Side-chain replacements in a minibinder against a Triparma protein

The target was a thiaminase-2/PQQC domain-containing protein from Triparma.

Target sequence: MTVCEQLWEAAKETGVLDATENHPFLLQMLSGTLPLPTFKHYVVQDAMYLTEFAACLRRLSKAAPTVDLAGRFEDFAKGAEEAEMGLHRGYFDSWGIKPVVGGGAGGGEGKGEKVDFTPTTMMYTSYMTAVVATRPWHEGVAALLPCFWVYQWVGDIMLHKREEMKSRGEYGSEKNEVYDKWIDMYGGLDFEKEVKEYKQILEDACEGVDGEGVERMKMHMKRGCVFEYMFWEQSLKDEKFQFNVI

Starting binder sequence: MEEILKLFEKAKDAKSAIKAYKALIKQIEDGNFDQNNPKLPMTDEQLDKLLPYLMKIYEISIKKR

Folding the sequences together gives this model.
Amino acid sequence: MTVCEQLWEAAKETGVLDATENHPFLLQMLSGTLPLPTFKHYVVQDAMYLTEFAACLRRLSKAAPTVDLAGRFEDFAKGAEEAEMGLHRGYFDSWGIKPVVGGGAGGGEGKGEKVDFTPTTMMYTSYMTAVVATRPWHEGVAALLPCFWVYQWVGDIMLHKREEMKSRGEYGSEKNEVYDKWIDMYGGLDFEKEVKEYKQILEDACEGVDGEGVERMKMHMKRGCVFEYMFWEQSLKDEKFQFNVI
Amino acid sequence: MEEILKLFEKAKDAKSAIKAYKALIKQIEDGNFDQNNPKLPMTDEQLDKLLPYLMKIYEISIKKR
């Protein structure tokens, strides 16, 4: 078994991948019944998450063992930023809103702020940043894998389910236009190619990594998949800090 | 890193939890967690404590009124 396969099996053992595949957030996107405020909560958190995720990818770029890998990780970081700009800006424009993304207010008055983070977003970004900044490079690569792989996996599933529903006349294309952009992004060939490249880099990074190193990567994969599940769960529950103090 | 983990360990309410989080972010912003600077590597033991502490802060932070 490849290391990627071992990581996926470790996450599967927890039951989190089965729970994710059947997550009510994703099912409601397909059926067009996901409330727009719920999706908006998710998109705002995802925009802030992707900023931190891109920063983590750039940390891996800086620490990369070769100039070629440093370039690849810079490209991954640009890809995450482009997803934020393209997908999220399209949503914000169509909703007629101008959300304040963390740290942006006023310029000169205060430092950047994380005031809009939920506890889930704070926990996930704190974990992956700590691992990327303080652990061996291969562990940092594993810690960022769930965001790539789970989203591609879910995107592919939803794209196939959408086609099945369309073939039966059961898909409301007008009602689902907002969610179709999301599905097209993550189920698309460009993202699939990017995820395959990331997985190959992870396999190559494991050359010379011992069994304890692989067990640490499994731990990061499992935890990351749980965080991904929670990331959708938080929006269904309208999660927020019980205090306005972040 | 050990000092930051102690802040997580001592966190008993939302105020102390946010303090621990801000300390972590400040270390990252100052570049003290740069992988090319080994002064602050996180040990296996510190990694084992990280998630339990983050979960503690999460649980404190989401309690319903």

All structures and binding effects described here were inferred by computation, and none was observed in an experiment.

1. The first design, L40->F + M42->D, came out behind the starting binder in the prediction. In the binder's loop, L40 had only grazed target T134, whereas M42 had rested against target A130, T134 and R135 and made backbone hydrogen bonds to the last two. The variant could not be placed reliably. Exchanging a packed methionine for a charge was a plausible cause, though neither replacement was tested alone. The starting binder remained the incumbent, the best design so far.

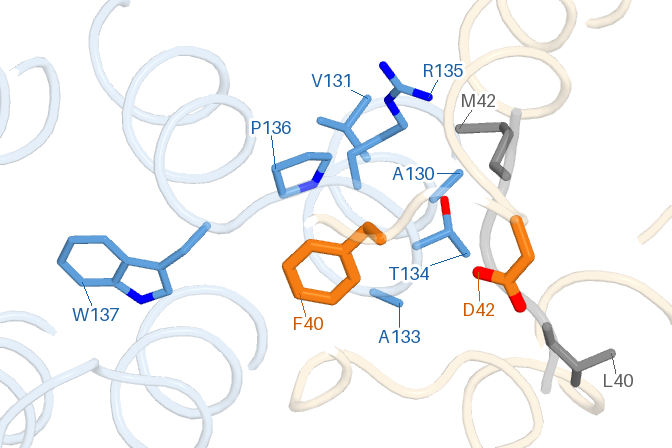
L40->F + M42->D overlaid on the earlier pose near target A130, T134 and R135, with old side chains gray, new ones orange and target residues blue. In every panel, a dashed line is a polar contact in that particular model; the description keeps to bonds found in a majority of the models.

2. F33->L was predicted to be damaging and was dropped. The binder's loop phenylalanine had lain against target A133 and T134. With leucine there was no dependable model of the complex, so the contacts could not explain the decline.

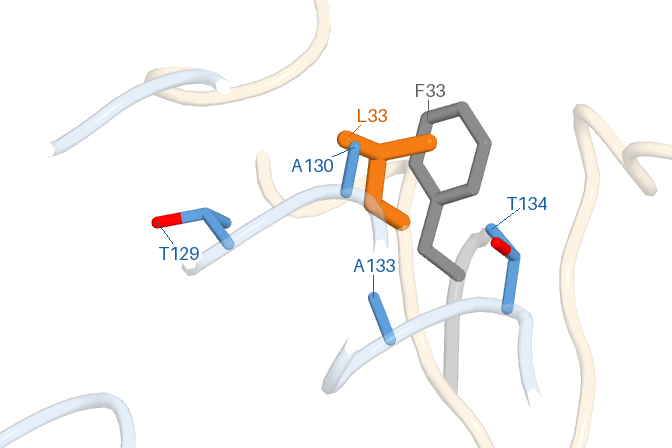
F33->L beside target A133 and T134.

3. With Q35->E + L54->F, the modelled interface deteriorated, and the incumbent stayed. Binder Q35 had touched target A63 and hydrogen-bonded to the backbone of V132, while L54, in the binder's third helix, had nestled against target M123, S126 and Y127. The new binding geometry was uncertain. Glutamate might have lost the hydrogen bond, or the ring might have crowded its neighbours.

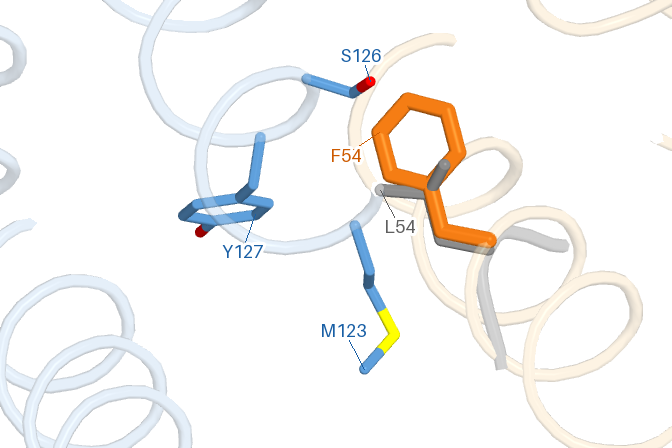
L54->F among target M123, S126 and Y127.

4. Q35->E + L54->A fell far behind in the prediction and was discarded, again without a trustworthy pose. Because the previous design shared the glutamate, the extra loss pointed to binder position 54. Alanine probably left the surface of target M123, S126 and Y127 uncovered, suggesting that too little bulk cost more here than too much.

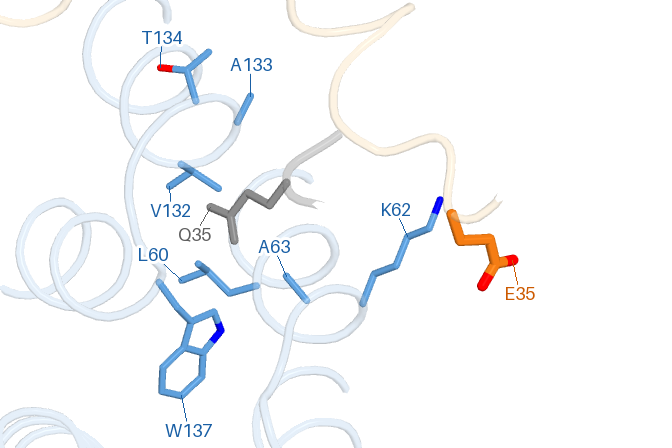
Q35->E overlaid on the earlier pose near target A63, V132 and A133.

5. F33->W + L40->K was predicted to be tolerated, without displacing the incumbent. In the binder's loop, tryptophan merely brushed target A133, where phenylalanine had covered A133 and T134, and lysine gave up leucine's faint contact with target T134. Other loop contacts with target A63 and R135 disappeared, while binder L47 reached target V131. Some loop packing therefore seemed dispensable.

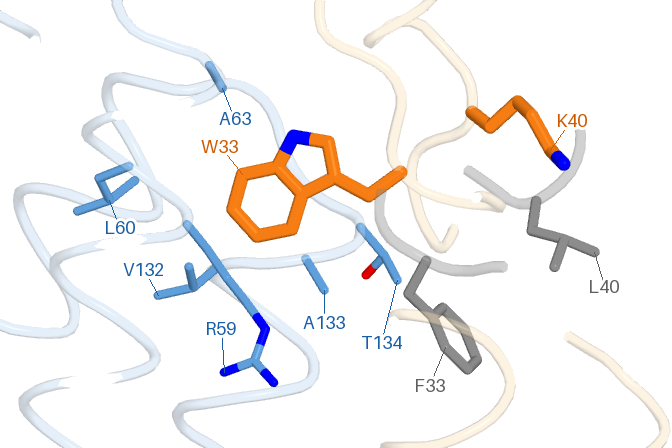
F33->W + L40->K near target A63, A133 and T134.

6. The modelled interface improved with L51->F, and this design became the incumbent. Leucine, in the binder's third helix, had leaned on target R223 and F227. Phenylalanine kept both partners and added target Y127. The broader ring probably filled this aromatic patch more fully, and as the sole replacement it could be credited with the gain.

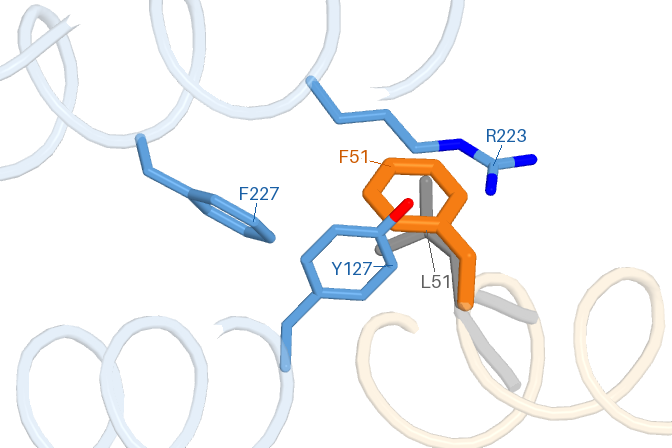
L51->F with target Y127, R223 and F227.

7. F33->Q + L40->M came out level with the new incumbent in the prediction and was not kept. Glutamine lost the ring's packing against target A133 and T134, and methionine skimmed T134 much as leucine had. Binder position 33 evidently did not require an aromatic side chain, which left the earlier leucine result unexplained.

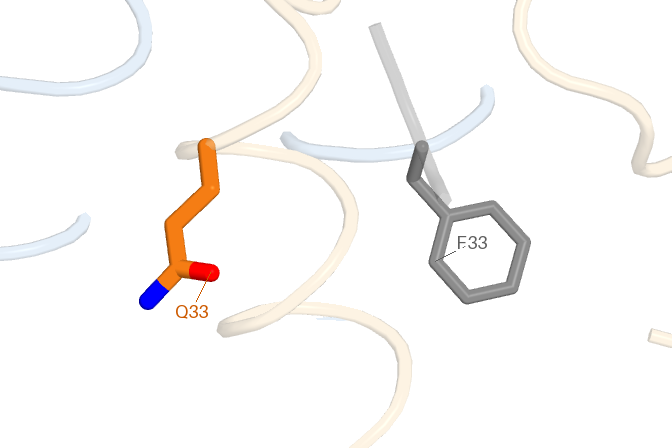
F33->Q with the old binder overlaid on the new pose and no target residue near enough to draw.

8. K64->Q left the modelled interface about as good as before, so the incumbent stood. Near the end of the binder's third helix, lysine and glutamine alike made only glancing contact with target Q242, suggesting that the charge contributed little. Elsewhere, binder F33 slipped off target T134.

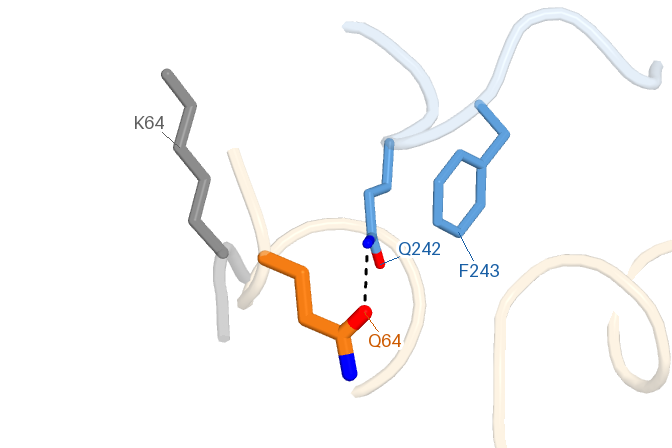
K64->Q beside target Q242 and F243.

9. For T43->D + K63->L, the prediction was essentially unchanged, and neither replacement was carried forward. Binder T43 and K63 had been marginal neighbours of target R135 and Q242, respectively. The loop aspartate now made a backbone hydrogen bond to R135, while the helical leucine made one to target K240 and rested on Q242. Binder L40 and P41 also met target P136 and T134. Extra contacts alone did not guarantee a better design.

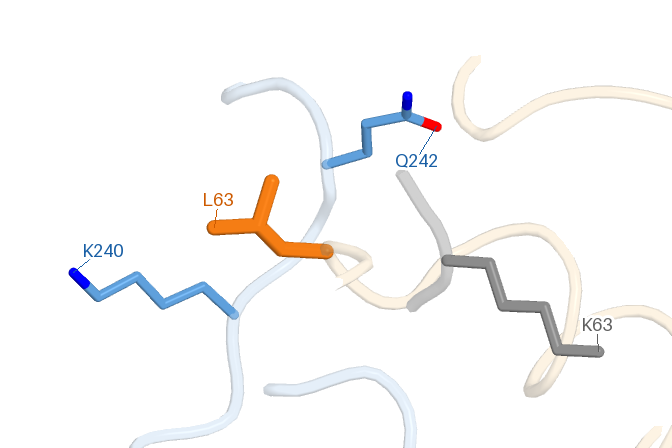
K63->L near target K240 and Q242, with the old binder overlaid on the new pose.

10. K15->Y was predicted to be damaging and was set aside. In the binder's second helix, tyrosine settled against target V245, which lysine had scarcely reached, and binder Y58 gained a hydrogen bond to target E239. However, binder Y21, F33 and F51 lost contact with target F117, T134 and Y127, respectively. Accommodating the ring may have shifted the binder away from more useful packing.

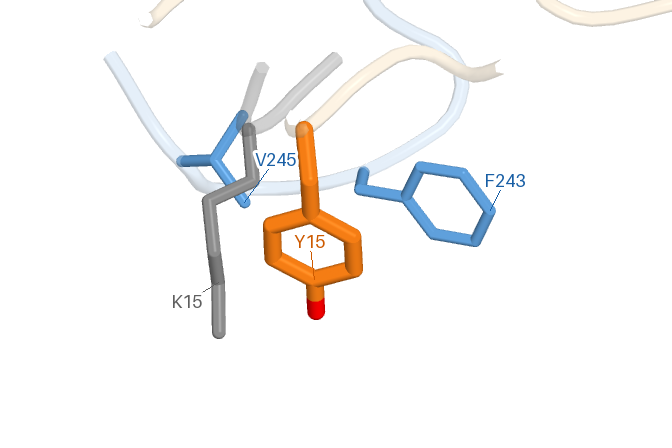
K15->Y beside target F243 and V245.

11. I28->L + I60->S came out behind in the prediction, leaving the incumbent in place. Binder I28, in the second helix, had touched target R59, T129 and A133, and leucine missed R59. In the third helix, serine stayed as peripheral to target Q242 as isoleucine had been. Binder F33 also lost packing against target A133, and binder M42 against target A130 and R135. Isoleucine's branching might have mattered at position 28, but serine's lower helix preference could also have contributed.

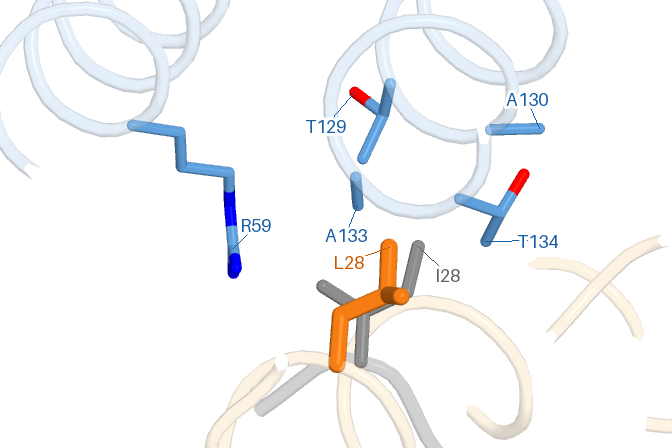
I28->L with target R59, T129 and A133.

12. Y21->K + D34->T was predicted to be advantageous, and both replacements joined F51 in the incumbent. Tyrosine, in the binder's second helix, had lain across target F117, M122 and S126. Lysine kept M122, formed a salt bridge with target E52, and both touched and hydrogen-bonded to target T125. Binder loop position 34 went from a slight contact with target A133 to no lasting one. Binder F8 and A17 gained packing, while F33 and L47 lost some. Lysine's combination of a nonpolar stem and a charged tip offered the likeliest explanation, although it was never tested alone.

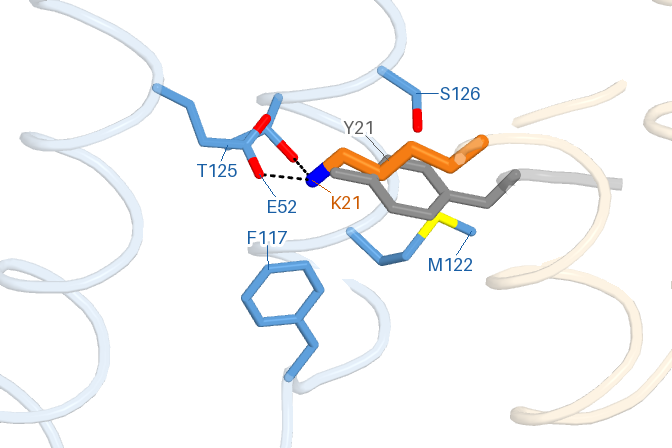
Y21->K among target E52, F117, M122, T125 and S126.

13. A14->G + R65->Q came out ahead in the prediction and became the incumbent. The binder's terminal arginine had lacked a stable partner, whereas glutamine hydrogen-bonded to the backbone of target D238 and K240 and rested against E239. In the second helix, glycine reduced alanine's packing against target F241 to light contact with F241 and I246. Binder S61 lost a backbone hydrogen bond to target Q242, and binder I62 left target P119. A neutral amide plausibly suited the target loop's exposed backbone, but the two replacements' effects could not be separated.

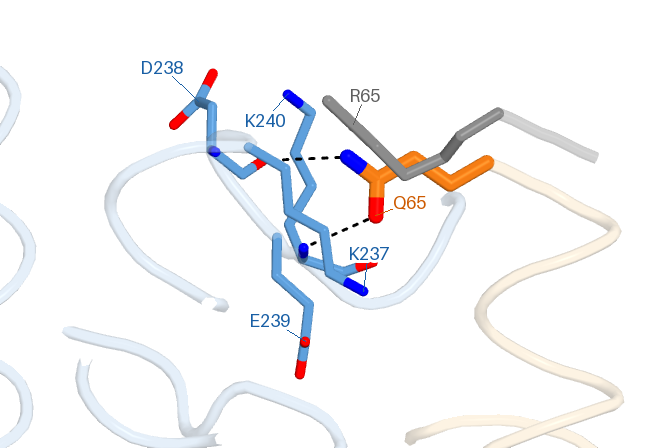
R65->Q beside target D238, E239 and K240.

14. Tried again on this incumbent, K64->Q was predicted to be tolerated but was not adopted. Binder K64 by now sat against target Q242. Glutamine preserved that contact and added a backbone hydrogen bond without evident benefit, so either long polar side chain seemed to serve.

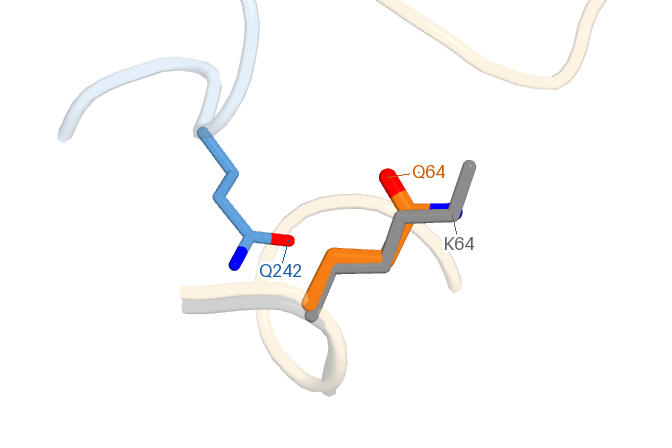
K64->Q next to target Q242.

15. The modelled interface deteriorated with Q35->R + L40->K, and the incumbent was retained. Neither binder loop residue had been in sustained contact with the target at this stage. Arginine hydrogen-bonded to the backbone of target A64 and P65 and leaned on P65, while lysine grazed target T134. Binder F33 and N36 engaged target A63, but F33 left target T134, and binder M42 lost its packing against target A130 and R135. The loop may have traded a valuable anchor for less useful contacts.

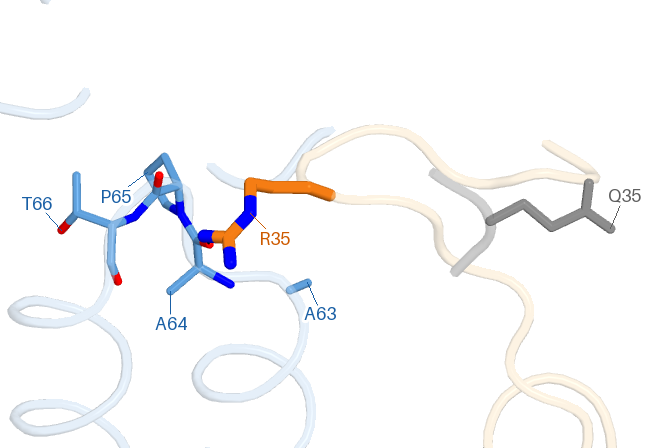
Q35->R near target A63, A64 and P65, with the old binder overlaid on the new pose.

The best design overall was the thirteenth, carrying A14->G + Y21->K + D34->T + L51->F + R65->Q. It came out far ahead of the start in the prediction, with a confidently modelled interface.

Final binder sequence: MEEILKLFEKAKDGKSAIKAKKALIKQIEDGNFTQNNPKLPMTDEQLDKLFPYLMKIYEISIKKQ

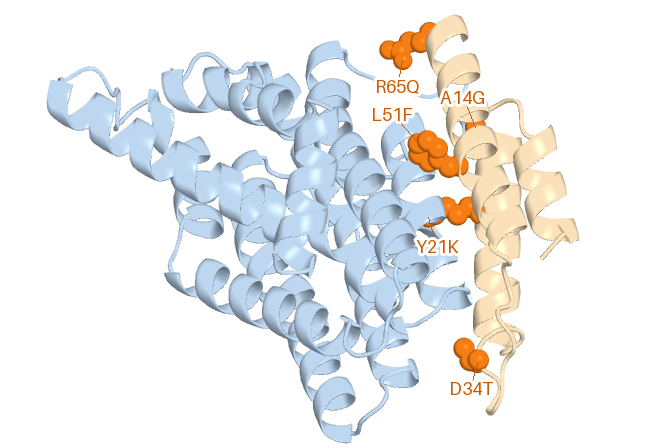
The final complex, with the target pale blue, the binder pale orange and side chains that differ from the start as orange spheres.

Against this target, the predictions favored a hydrophobic face on the binder's third helix. It had an aromatic ring at position 51 against target Y127, R223 and F227, and leucine at 54 against target M123, S126 and Y127, supported by binder L47, M55 and Y58. Beside that face, binder M42 covered target A130, T134 and R135. The acidic binder residues D44 and D48, which were never varied, paired with target R216, and D44 also with R135. The preferred design also offered a lysine at 21 to target E52 and an amide at 65 to the backbone of target D238 and K240, though each arrived with a second replacement.

The predictions argued against alanine at binder position 54, leucine at 33 and tyrosine at 15. More tentatively, because they came in pairs, they disfavored aspartate at 42, leucine at 28, phenylalanine at 54 and a charge at 35. New contacts at the rim were not favored when they cost the packing of binder M42 or F51.